Mutational analysis of a nanobody designed against MraZ

The target was the transcriptional regulator MraZ: MFFFGEFNYKLDEKGRIPVPPRFRIPLKDGFFLTPGPDNCINAYSIREWQTLSEKINSAVSSPSKLRKLKRAVFGQAFPAAIDGQGRVSLPESLRLHAGIAAEAVVVGVSDHLEIWAKETWDIEKADDQEQAWQILEGLENR

The starting binder was a 114-residue nanobody: QVQLVETGGGLVQPGGSLRLSCTASGFTFSLYLMTWYRQAPGKQRELVAVINGINGRTNYTDSVRGRFTISRDNTKNMVYLQMNSLKPEDTAVYYCNVPADNSWGQGTQVTVSS

This is the structural model for those sequences.
């Protein structure tokens, strides 16, 4: 599945947000939430979760570094499911990590979704727009 | 139960520096994303800087990027905002904030004027 777009939602009293309707079928059988390397929650379909696991296992040569990375990514992960109202519950620890209280933004970034606090996303988006084309230009000059 | 106390505000000339401190208590500090906000007279509060508890990642609003540095000391439950090259438009009450808990400090006044 290719995830894309930006969707603004309010959390309910139970800490739930809607899953964007276009992503409910791809995620219907469950997915995983983890505290990514950024100020957000990462959400992976089962397929992308397996791909991430394979990538981590093949990319890190140090056994000690590999164990640390696995603990950070998989050990802090939560299984998630879409409820009967099309919503997902965001675990408290992940909300603390991402700074999410009342408003969240769901962002599709190709192989996963990211869930941001609204104001944190606004400053990240501005910074990303400033740097993205420099990064792309650097890849073209390799 | 979350308590946040800001200190370090004051009057400074343009181009000067100040260091704000925020003491946090009543929660497991190292797990929380922490922020600084500011509110100038007659304006809405705006996010200034953010620092992650777990991975230490920082970000800043464009108007302060390169001049302000947010940092934290998890052993002292402290968040800092180092403010360099201050401008009159930085004049505001600065607040330490725990966004996930919607908890705010009382604020500390920063005034930049000649």
């Amino acid at each position: 599945m290719f995830f894309f777009g930006e969707f603004n939602y309010k959390l309910d009293e139970k800490g739930r947000i809607p899953v964007p309707p276009r992503f409910r079928i791809p995620l219907k059988d469950g997915f995983f939430l983890t505290p990514g390397p950024d100020n957000c929650i990462n959400a992976y379909s089962i397929r992308e979760w397996q791909t991430l696991s394979e990538k981590i296992n093949s990319a890190v040569s140090s056994p000690s570094k590999l164990r640390k990375l696995k603990r950070a990514v998989f050990g802090q992960a939560f299984p998630a499911a879409i409820d009967g109202q099309g919503r997902v519950s965001l675990p408290e620890s992940l909300r603390l990590h991402a700074g999410i209280a009342a408003e969240a933004v769901v962002v599709g970034v190709s192989d996963h979704l990211e869930i941001w606090a609204k104001e944190t996303w606004d400053i990240e988006k501005a910074d990303d727009q400033e740097q993205a084309w420099q990064i792309l230009e650097g890849l073209e000059n390799r | 139960q979350v308590q946040l106390v800001e200190t370090g505000g004051g009057l400074v000339q343009p181009g000067g520096s100040l260091r704000l401190s925020c003491t946090a208590s009543g929660f497991t500090f190292s797990l929380y994303l922490m922020t600084w906000y500011r509110q100038a007279p007659g304006k809405q509060r705006e996010l200034v800087a953010v620092i992650n508890g777990i991975n230490g990642r920082t970000n800043y609003t464009d108007s302060v990027r390169g001049r302000f540095t947010i940092s934290r000391d998890n052993t002292k439950n402290m968040v800092y905002l180092q403010m360099n090259s201050l401008k009159p438009e930085d004049t505001a009450v600065y607040y330490c904030n725990v966004p996930a808990d919607n908890s705010w400090g009382q604020g500390t006044q920063v005034t930049v004027s000649s």

The site comprised the target's Pro37–Asn39 loop, a helix and loop spanning Arg95–Ala101, and an acidic helix running from Glu119 to Glu130. Residues were numbered sequentially along each chain, not by an antibody scheme. All structures and effects came from computation, not experiment. Each candidate carried mutations in the binder and was compared with the parent sequence, meaning the best design at that point.

The Asn55→Phe + Pro99→Arg variant was predicted to engage the target more strongly than the parent sequence did. In CDR2, Asn55 had hydrogen-bonded to the backbone of target Gly36 and Pro37; the phenylalanine instead lay against both, and against target Ala72 and His97. In CDR3, Pro99 had rested on target Gly99, whereas the arginine only grazed target Ala101. The broader aromatic contact may have helped, but the two effects could not be separated. Both mutations were carried forward.

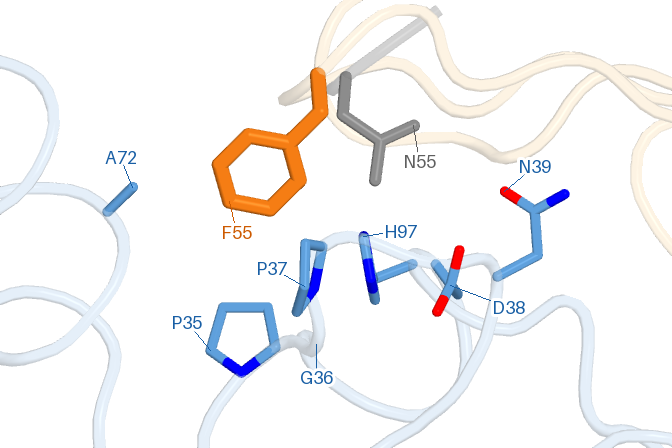
Binder Asn55→Phe near target Gly36, Pro37, Ala72 and His97, with the old side chain gray, the new one orange and target residues blue. The close-ups each come from a single predicted structure, whose polar contacts are dashed; only those that persist from model to model count as bonds in the text.

The Arg99→Asp variant was built from the updated parent sequence and was predicted to be a far weaker binder. No reliable pose emerged, and the arginine's slight contact with target Ala101 did not explain so large a loss. A negative charge may have been unwelcome near target Glu119.

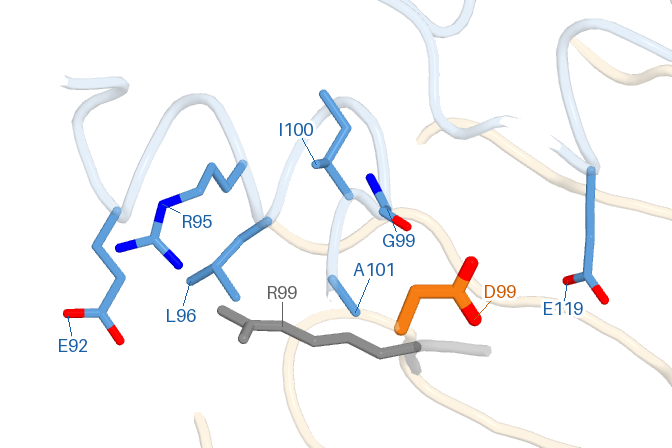
Binder Arg99→Asp, laid onto the earlier pose, near target Gly99, Ala101 and Glu119.

With Asn52→Ser + Arg99→Phe, predicted affinity fell sharply, and the complex could not be modelled with confidence. The binder's Asn52, in CDR2, had hydrogen-bonded to target Asn39 and lain against target His97. Serine may have been too short for that role, while phenylalanine removed the charge at binder position 99. Either could have been responsible.

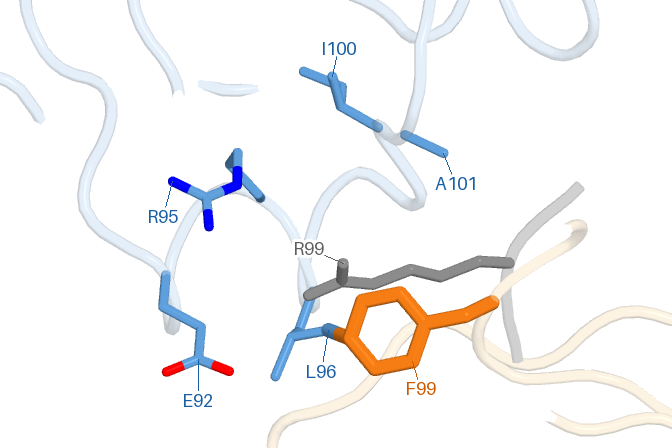
Binder Arg99→Phe near target Arg95, Leu96, Ile100 and Ala101.

The Ala100→His variant was expected to engage the target about as strongly as the parent sequence did. In the parent, this CDR3 alanine had no consistent contact, whereas the histidine reached target Arg95 and Leu96. Added contact alone apparently brought no benefit, and alanine was retained.

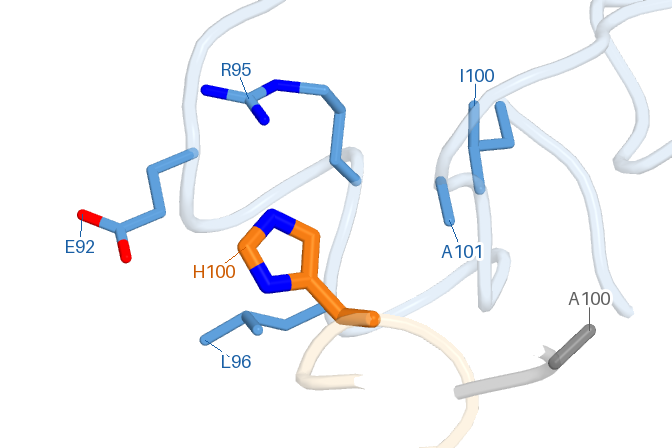
Binder Ala100→His near target Arg95 and Leu96, with the old binder laid onto the new pose.

The Leu31→Ile variant was modelled as neither a stronger nor a weaker binder. Both isomers only brushed target Leu96 and His97, so this CDR1 position was probably too peripheral for the change in branching to matter. Leucine was kept.

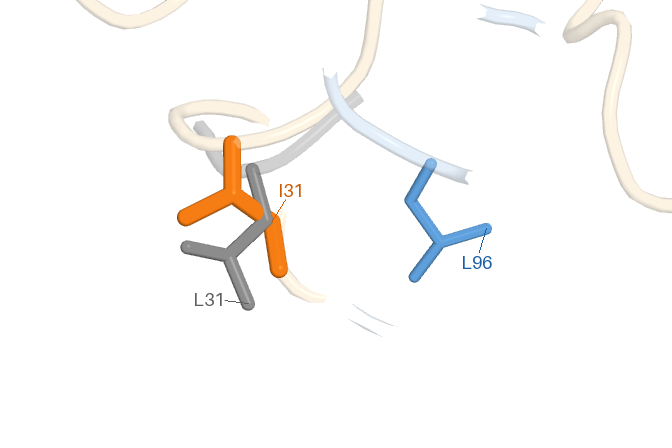
Binder Leu31→Ile beside target Leu96.

For Leu33→Thr + Val50→Ile, computed affinity was far lower, with no dependable pose. The binder's Leu33, in CDR1, had nestled against target Asn39, His97, Ala98 and Gly99 and formed a main-chain hydrogen bond with target Leu96. Val50, in CDR2, had only skimmed target Asn39 and Ile123. The shorter, more polar threonine was the likelier cause, although the pair did not isolate it.

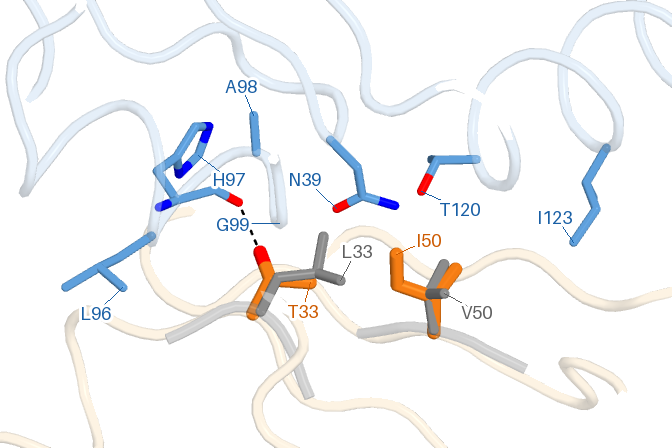
Binder Leu33→Thr + Val50→Ile near target Asn39, Leu96–Gly99 and Ile123.

The Ile54→Gln + Ala100→Gln variant was predicted to bind more strongly than the parent sequence. In CDR2, position 54 traded packing on target Pro35 and His97 for a hydrogen bond to target Gln76. The binder's Gln100 lay against target Leu96 and hydrogen-bonded to the backbone of target Arg95 and Ile100, where alanine had made no stable contact. A flexible amide plausibly suited these exposed backbone groups, but neither mutation could be credited alone. Both were adopted.

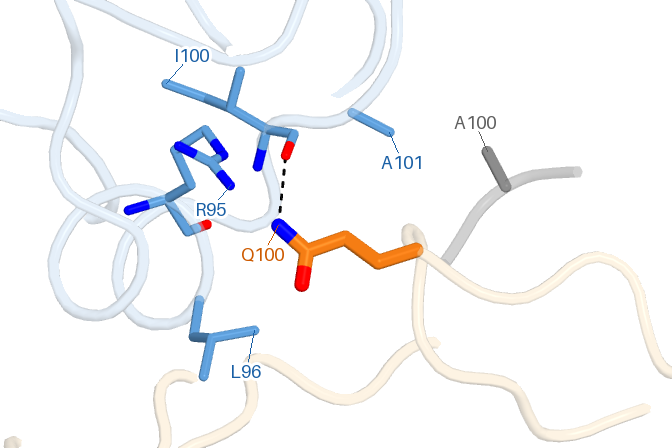
Binder Ala100→Gln near target Arg95, Leu96 and Ile100, with the old binder laid onto the new pose.

The Thr58→Ala variant, built from this new parent, was computed to be the stronger binder. Both threonine and alanine at this CDR2 position made only marginal contact with target Asn39. Elsewhere, the binder's Asn59 gained a hydrogen bond to target Asn39 and contact with target Thr120, and its Arg99 gained a hydrogen bond to that threonine. The benefit therefore seemed indirect, perhaps from a small resettling of the binder. This variant became the parent sequence.

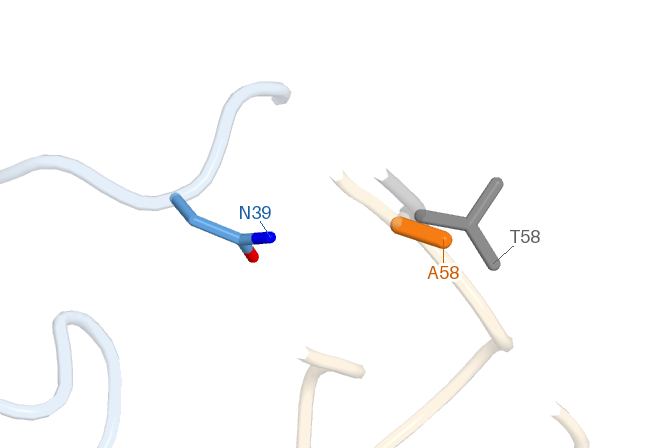
Binder Thr58→Ala beside target Asn39.

With Tyr32→Trp + Asn59→Trp, predicted affinity dropped steeply and no credible pose remained. The binder's Tyr32, in CDR1, had leaned on target Leu96. Its Asn59 had hydrogen-bonded to target Asn39 and Glu124 while fitting against target Thr120 and Ile123. Tryptophan may have been too bulky for that polar niche, though the CDR1 mutation could also have contributed.

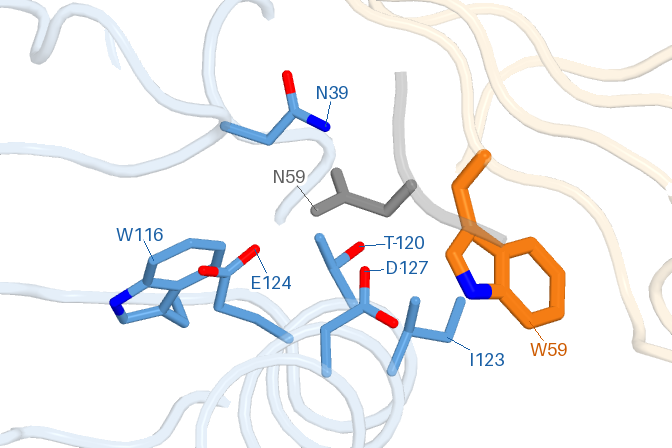
Binder Asn59→Trp near target Asn39, Thr120, Ile123 and Glu124.

The Arg99→Tyr variant was predicted to engage the target far less strongly than the parent sequence did. By this stage the arginine formed a salt bridge with target Glu119 and hydrogen bonds to target Thr120 and the Gly99 backbone. Tyrosine lay against target Gly99–Ala101, Ala117 and Glu119 but reproduced none of those bonds. The binder's Asn52 and Asn59 also lost hydrogen bonds to target His97 and Asn39, respectively. Broad packing apparently could not replace the charged interaction.

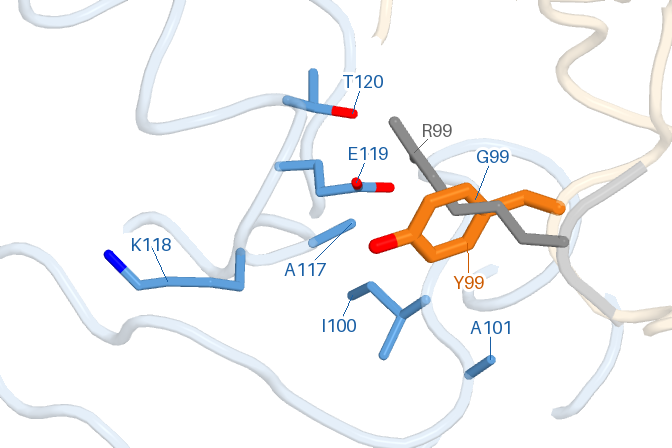
Binder Arg99→Tyr near target Gly99–Ala101, Ala117, Glu119 and Thr120.

The Val50→His variant was modelled as a weaker binder than its parent. Valine had lightly touched target Asn39 and Thr120, whereas histidine pressed on Thr120. The binder's Asn59 lost its contact with that threonine and its hydrogen bond to target Asn39, and its Leu33 left target Ala98. The larger ring probably crowded its neighbors.

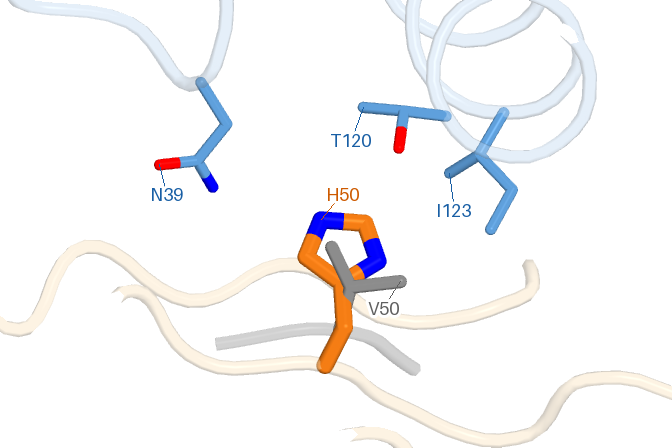
Binder Val50→His near target Asn39, Thr120 and Ile123.

For Asn52→Tyr, computed affinity was sharply reduced, and the binder could not be reliably placed. The asparagine had hydrogen-bonded to target Asn39 and to both the side chain and backbone of target His97. Together with the serine-containing candidate, this suggested that the position needed an amide's particular reach and bonding pattern.

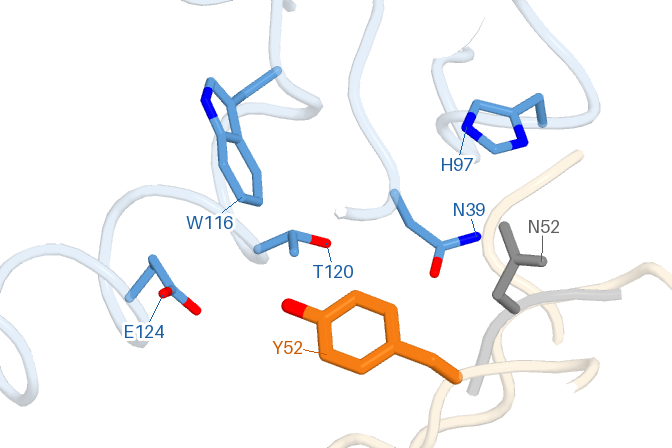
Binder Asn52→Tyr near target Asn39 and His97.

The Arg99→Asp variant of the current parent sequence was predicted to engage the target far less strongly, again without a trustworthy pose. Here the mutation removed a salt bridge with target Glu119 and hydrogen bonds to target Gly99 and Thr120. Since uncharged tyrosine had also fared badly, loss of the long cationic side chain probably mattered beyond any repulsion.

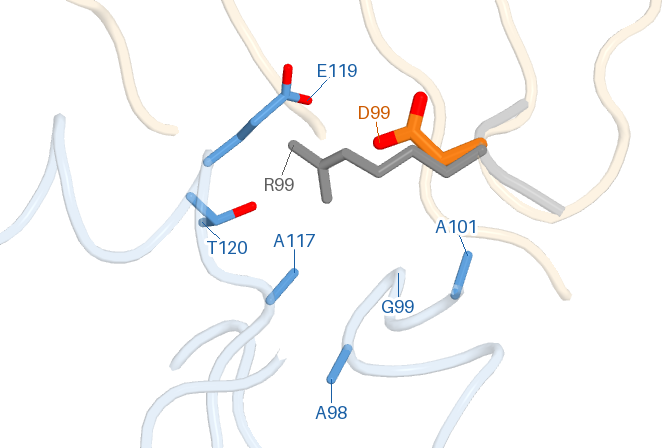
Binder Arg99→Asp, laid onto the earlier pose, near target Gly99, Glu119 and Thr120.

The Arg57→Asp + Asn59→Gln variant was expected to be a much weaker binder than its parent. In CDR2, Arg57 had lain along target Asp38 and Asn39, with a backbone hydrogen bond to the latter; aspartate instead placed a negative charge beside Asp38. The binder's Gln59 kept the hydrogen bonds to target Asn39 and Glu124, but its Asn52 lost those to target His97. Charge repulsion was the more plausible cause, though it was not isolated.

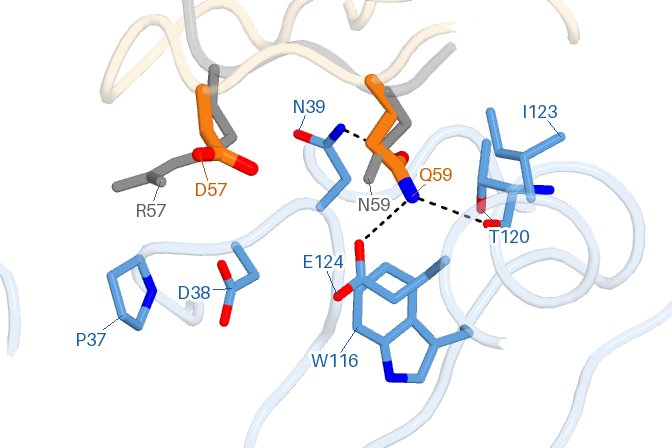
Binder Arg57→Asp + Asn59→Gln near target Asp38, Asn39, Thr120 and Glu124.

With Arg57→Lys + Gln100→Phe, predicted affinity declined. Lysine kept the backbone hydrogen bond to target Asn39 and formed a salt bridge with target Asp38. Phenylalanine spread over target Arg95, Leu96, Ile100 and Ala101 but gave up the glutamine's hydrogen bond to the Ile100 backbone. The binder's Asn52 again lost its bonds to target His97. Those polar losses may have outweighed the new contacts.

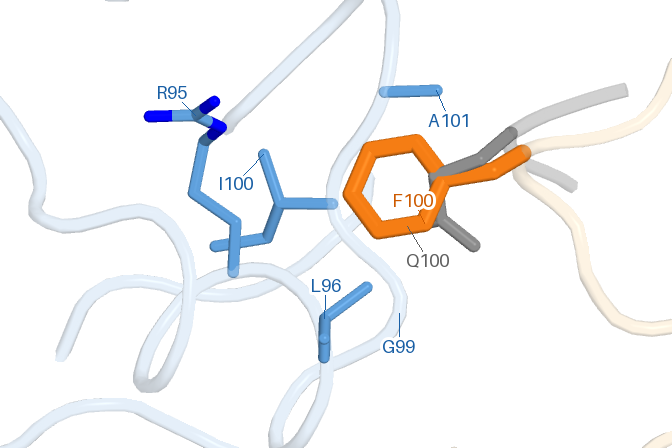
Binder Gln100→Phe near target Arg95, Leu96, Ile100 and Ala101.

The Leu33→Val variant was predicted to bind far less strongly than the parent sequence. Valine retained contact with target Gly99 but lost target Asn39 and Ala98, along with the main-chain hydrogen bond to target Leu96. As with threonine, a short side chain branched near the backbone seemed unable to fill the space that leucine occupied.

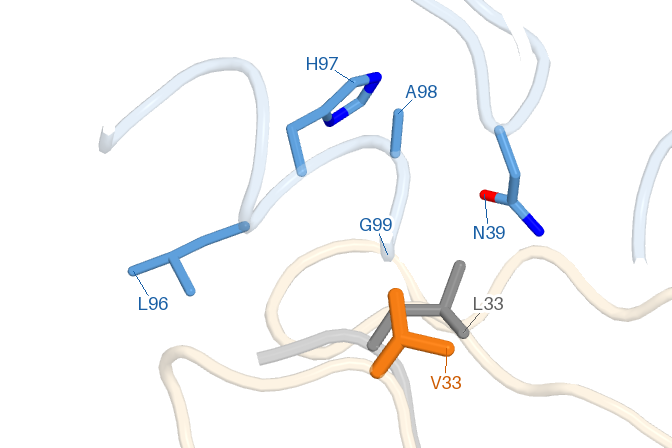
Binder Leu33→Val near target Asn39, Leu96, Ala98 and Gly99.

The Gln100→Phe variant, built from the parent sequence with no other mutation, was computed to be the weaker binder. The ring contacted target Arg95 and Leu96, but the hydrogen bond to the target's Ile100 backbone disappeared, as did those between binder Asn52 and target His97. This mutation was thus enough to account for the decline seen alongside Lys57. As with histidine, a ring here offered no advantage.

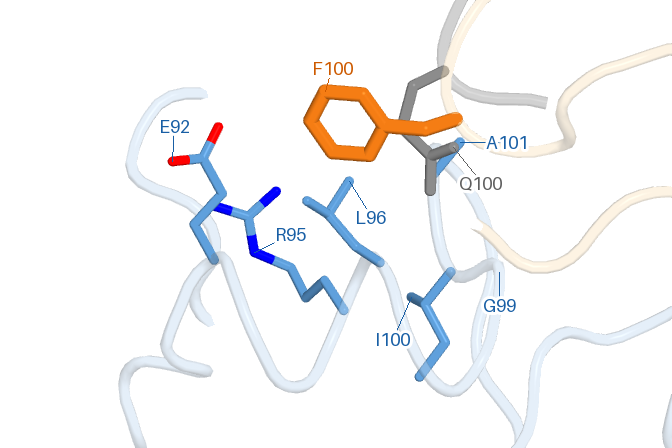
Binder Gln100→Phe near target Arg95, Leu96 and Ile100.

For Leu31→Met + Tyr32→Glu, predicted affinity was far lower. Methionine remained peripheral like leucine, brushing target Ser93, Leu96 and His97. Glutamate still touched target Leu96, but set a charge against that nonpolar side chain in place of an aromatic ring. The binder's Asn52 and Asn59 lost hydrogen bonds to target His97 and Asn39, respectively. The glutamate was the more likely cause, although it was not tested alone.

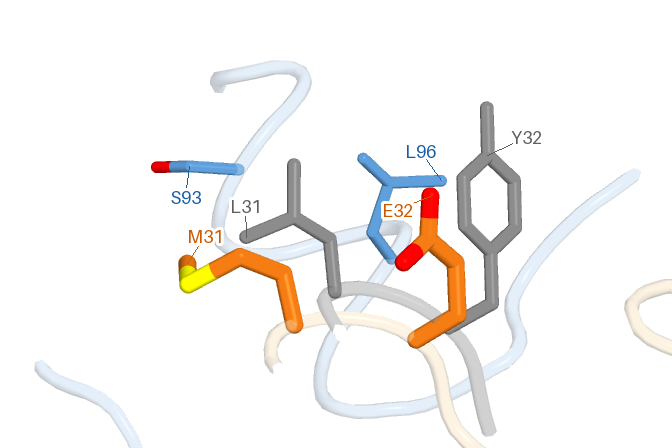
Binder Leu31→Met + Tyr32→Glu near target Ser93 and Leu96.

The best design overall carried Ile54→Gln + Asn55→Phe + Thr58→Ala + Pro99→Arg + Ala100→Gln. It had a confidently modelled interface and was predicted to bind far more strongly than the starting nanobody.

Its sequence was: QVQLVETGGGLVQPGGSLRLSCTASGFTFSLYLMTWYRQAPGKQRELVAVINGQFGRANYTDSVRGRFTISRDNTKNMVYLQMNSLKPEDTAVYYCNVRQDNSWGQGTQVTVSS

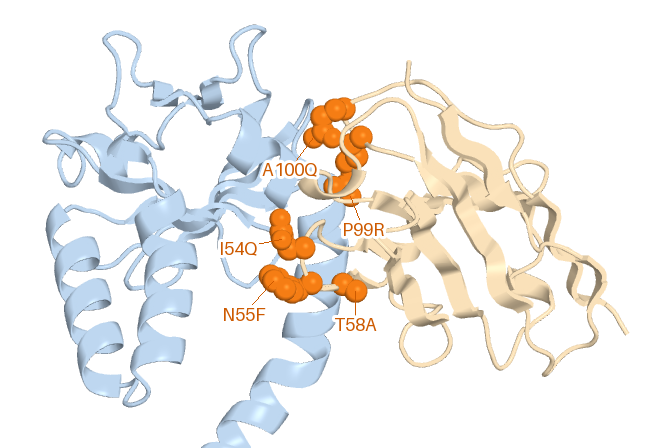
The final complex, with the target pale blue, the binder pale orange and the side chains that differ from the start as orange spheres.

Overall, the predictions favored a binder that combined nonpolar packing around target Leu96–Gly99 with well-placed polar bonds. The packing came from leucine at binder position 33, supported by Tyr32. Binder Asn52 and Asn59 linked target Asn39 to His97 and Glu124, and binder Gln100 bonded to the target's Ile100 backbone. The acidic surface favored arginine at binder position 99, opposite target Glu119, and probably a basic residue at 57, beside target Asp38. Small side chains suited binder positions 50 and 58. The binder's Gln54 and Phe55 arrived in improved pairs, but their individual value remained unresolved. Framework residues Tyr37, Leu47 and Arg65 held the target's acidic helix and were never varied; neither was binder Asp62, which sat close to the like charge of target Glu130.

The predictions disfavored shortening binder position 33 and placing rings at 50, 52 or 99, or phenylalanine at 100. Every candidate that introduced an acidic residue, at binder position 32, 57 or 99, was predicted to bind far more weakly. Extra contact was generally not favored when it cost the hydrogen bonds to target Asn39 and His97 or the salt bridge to target Glu119.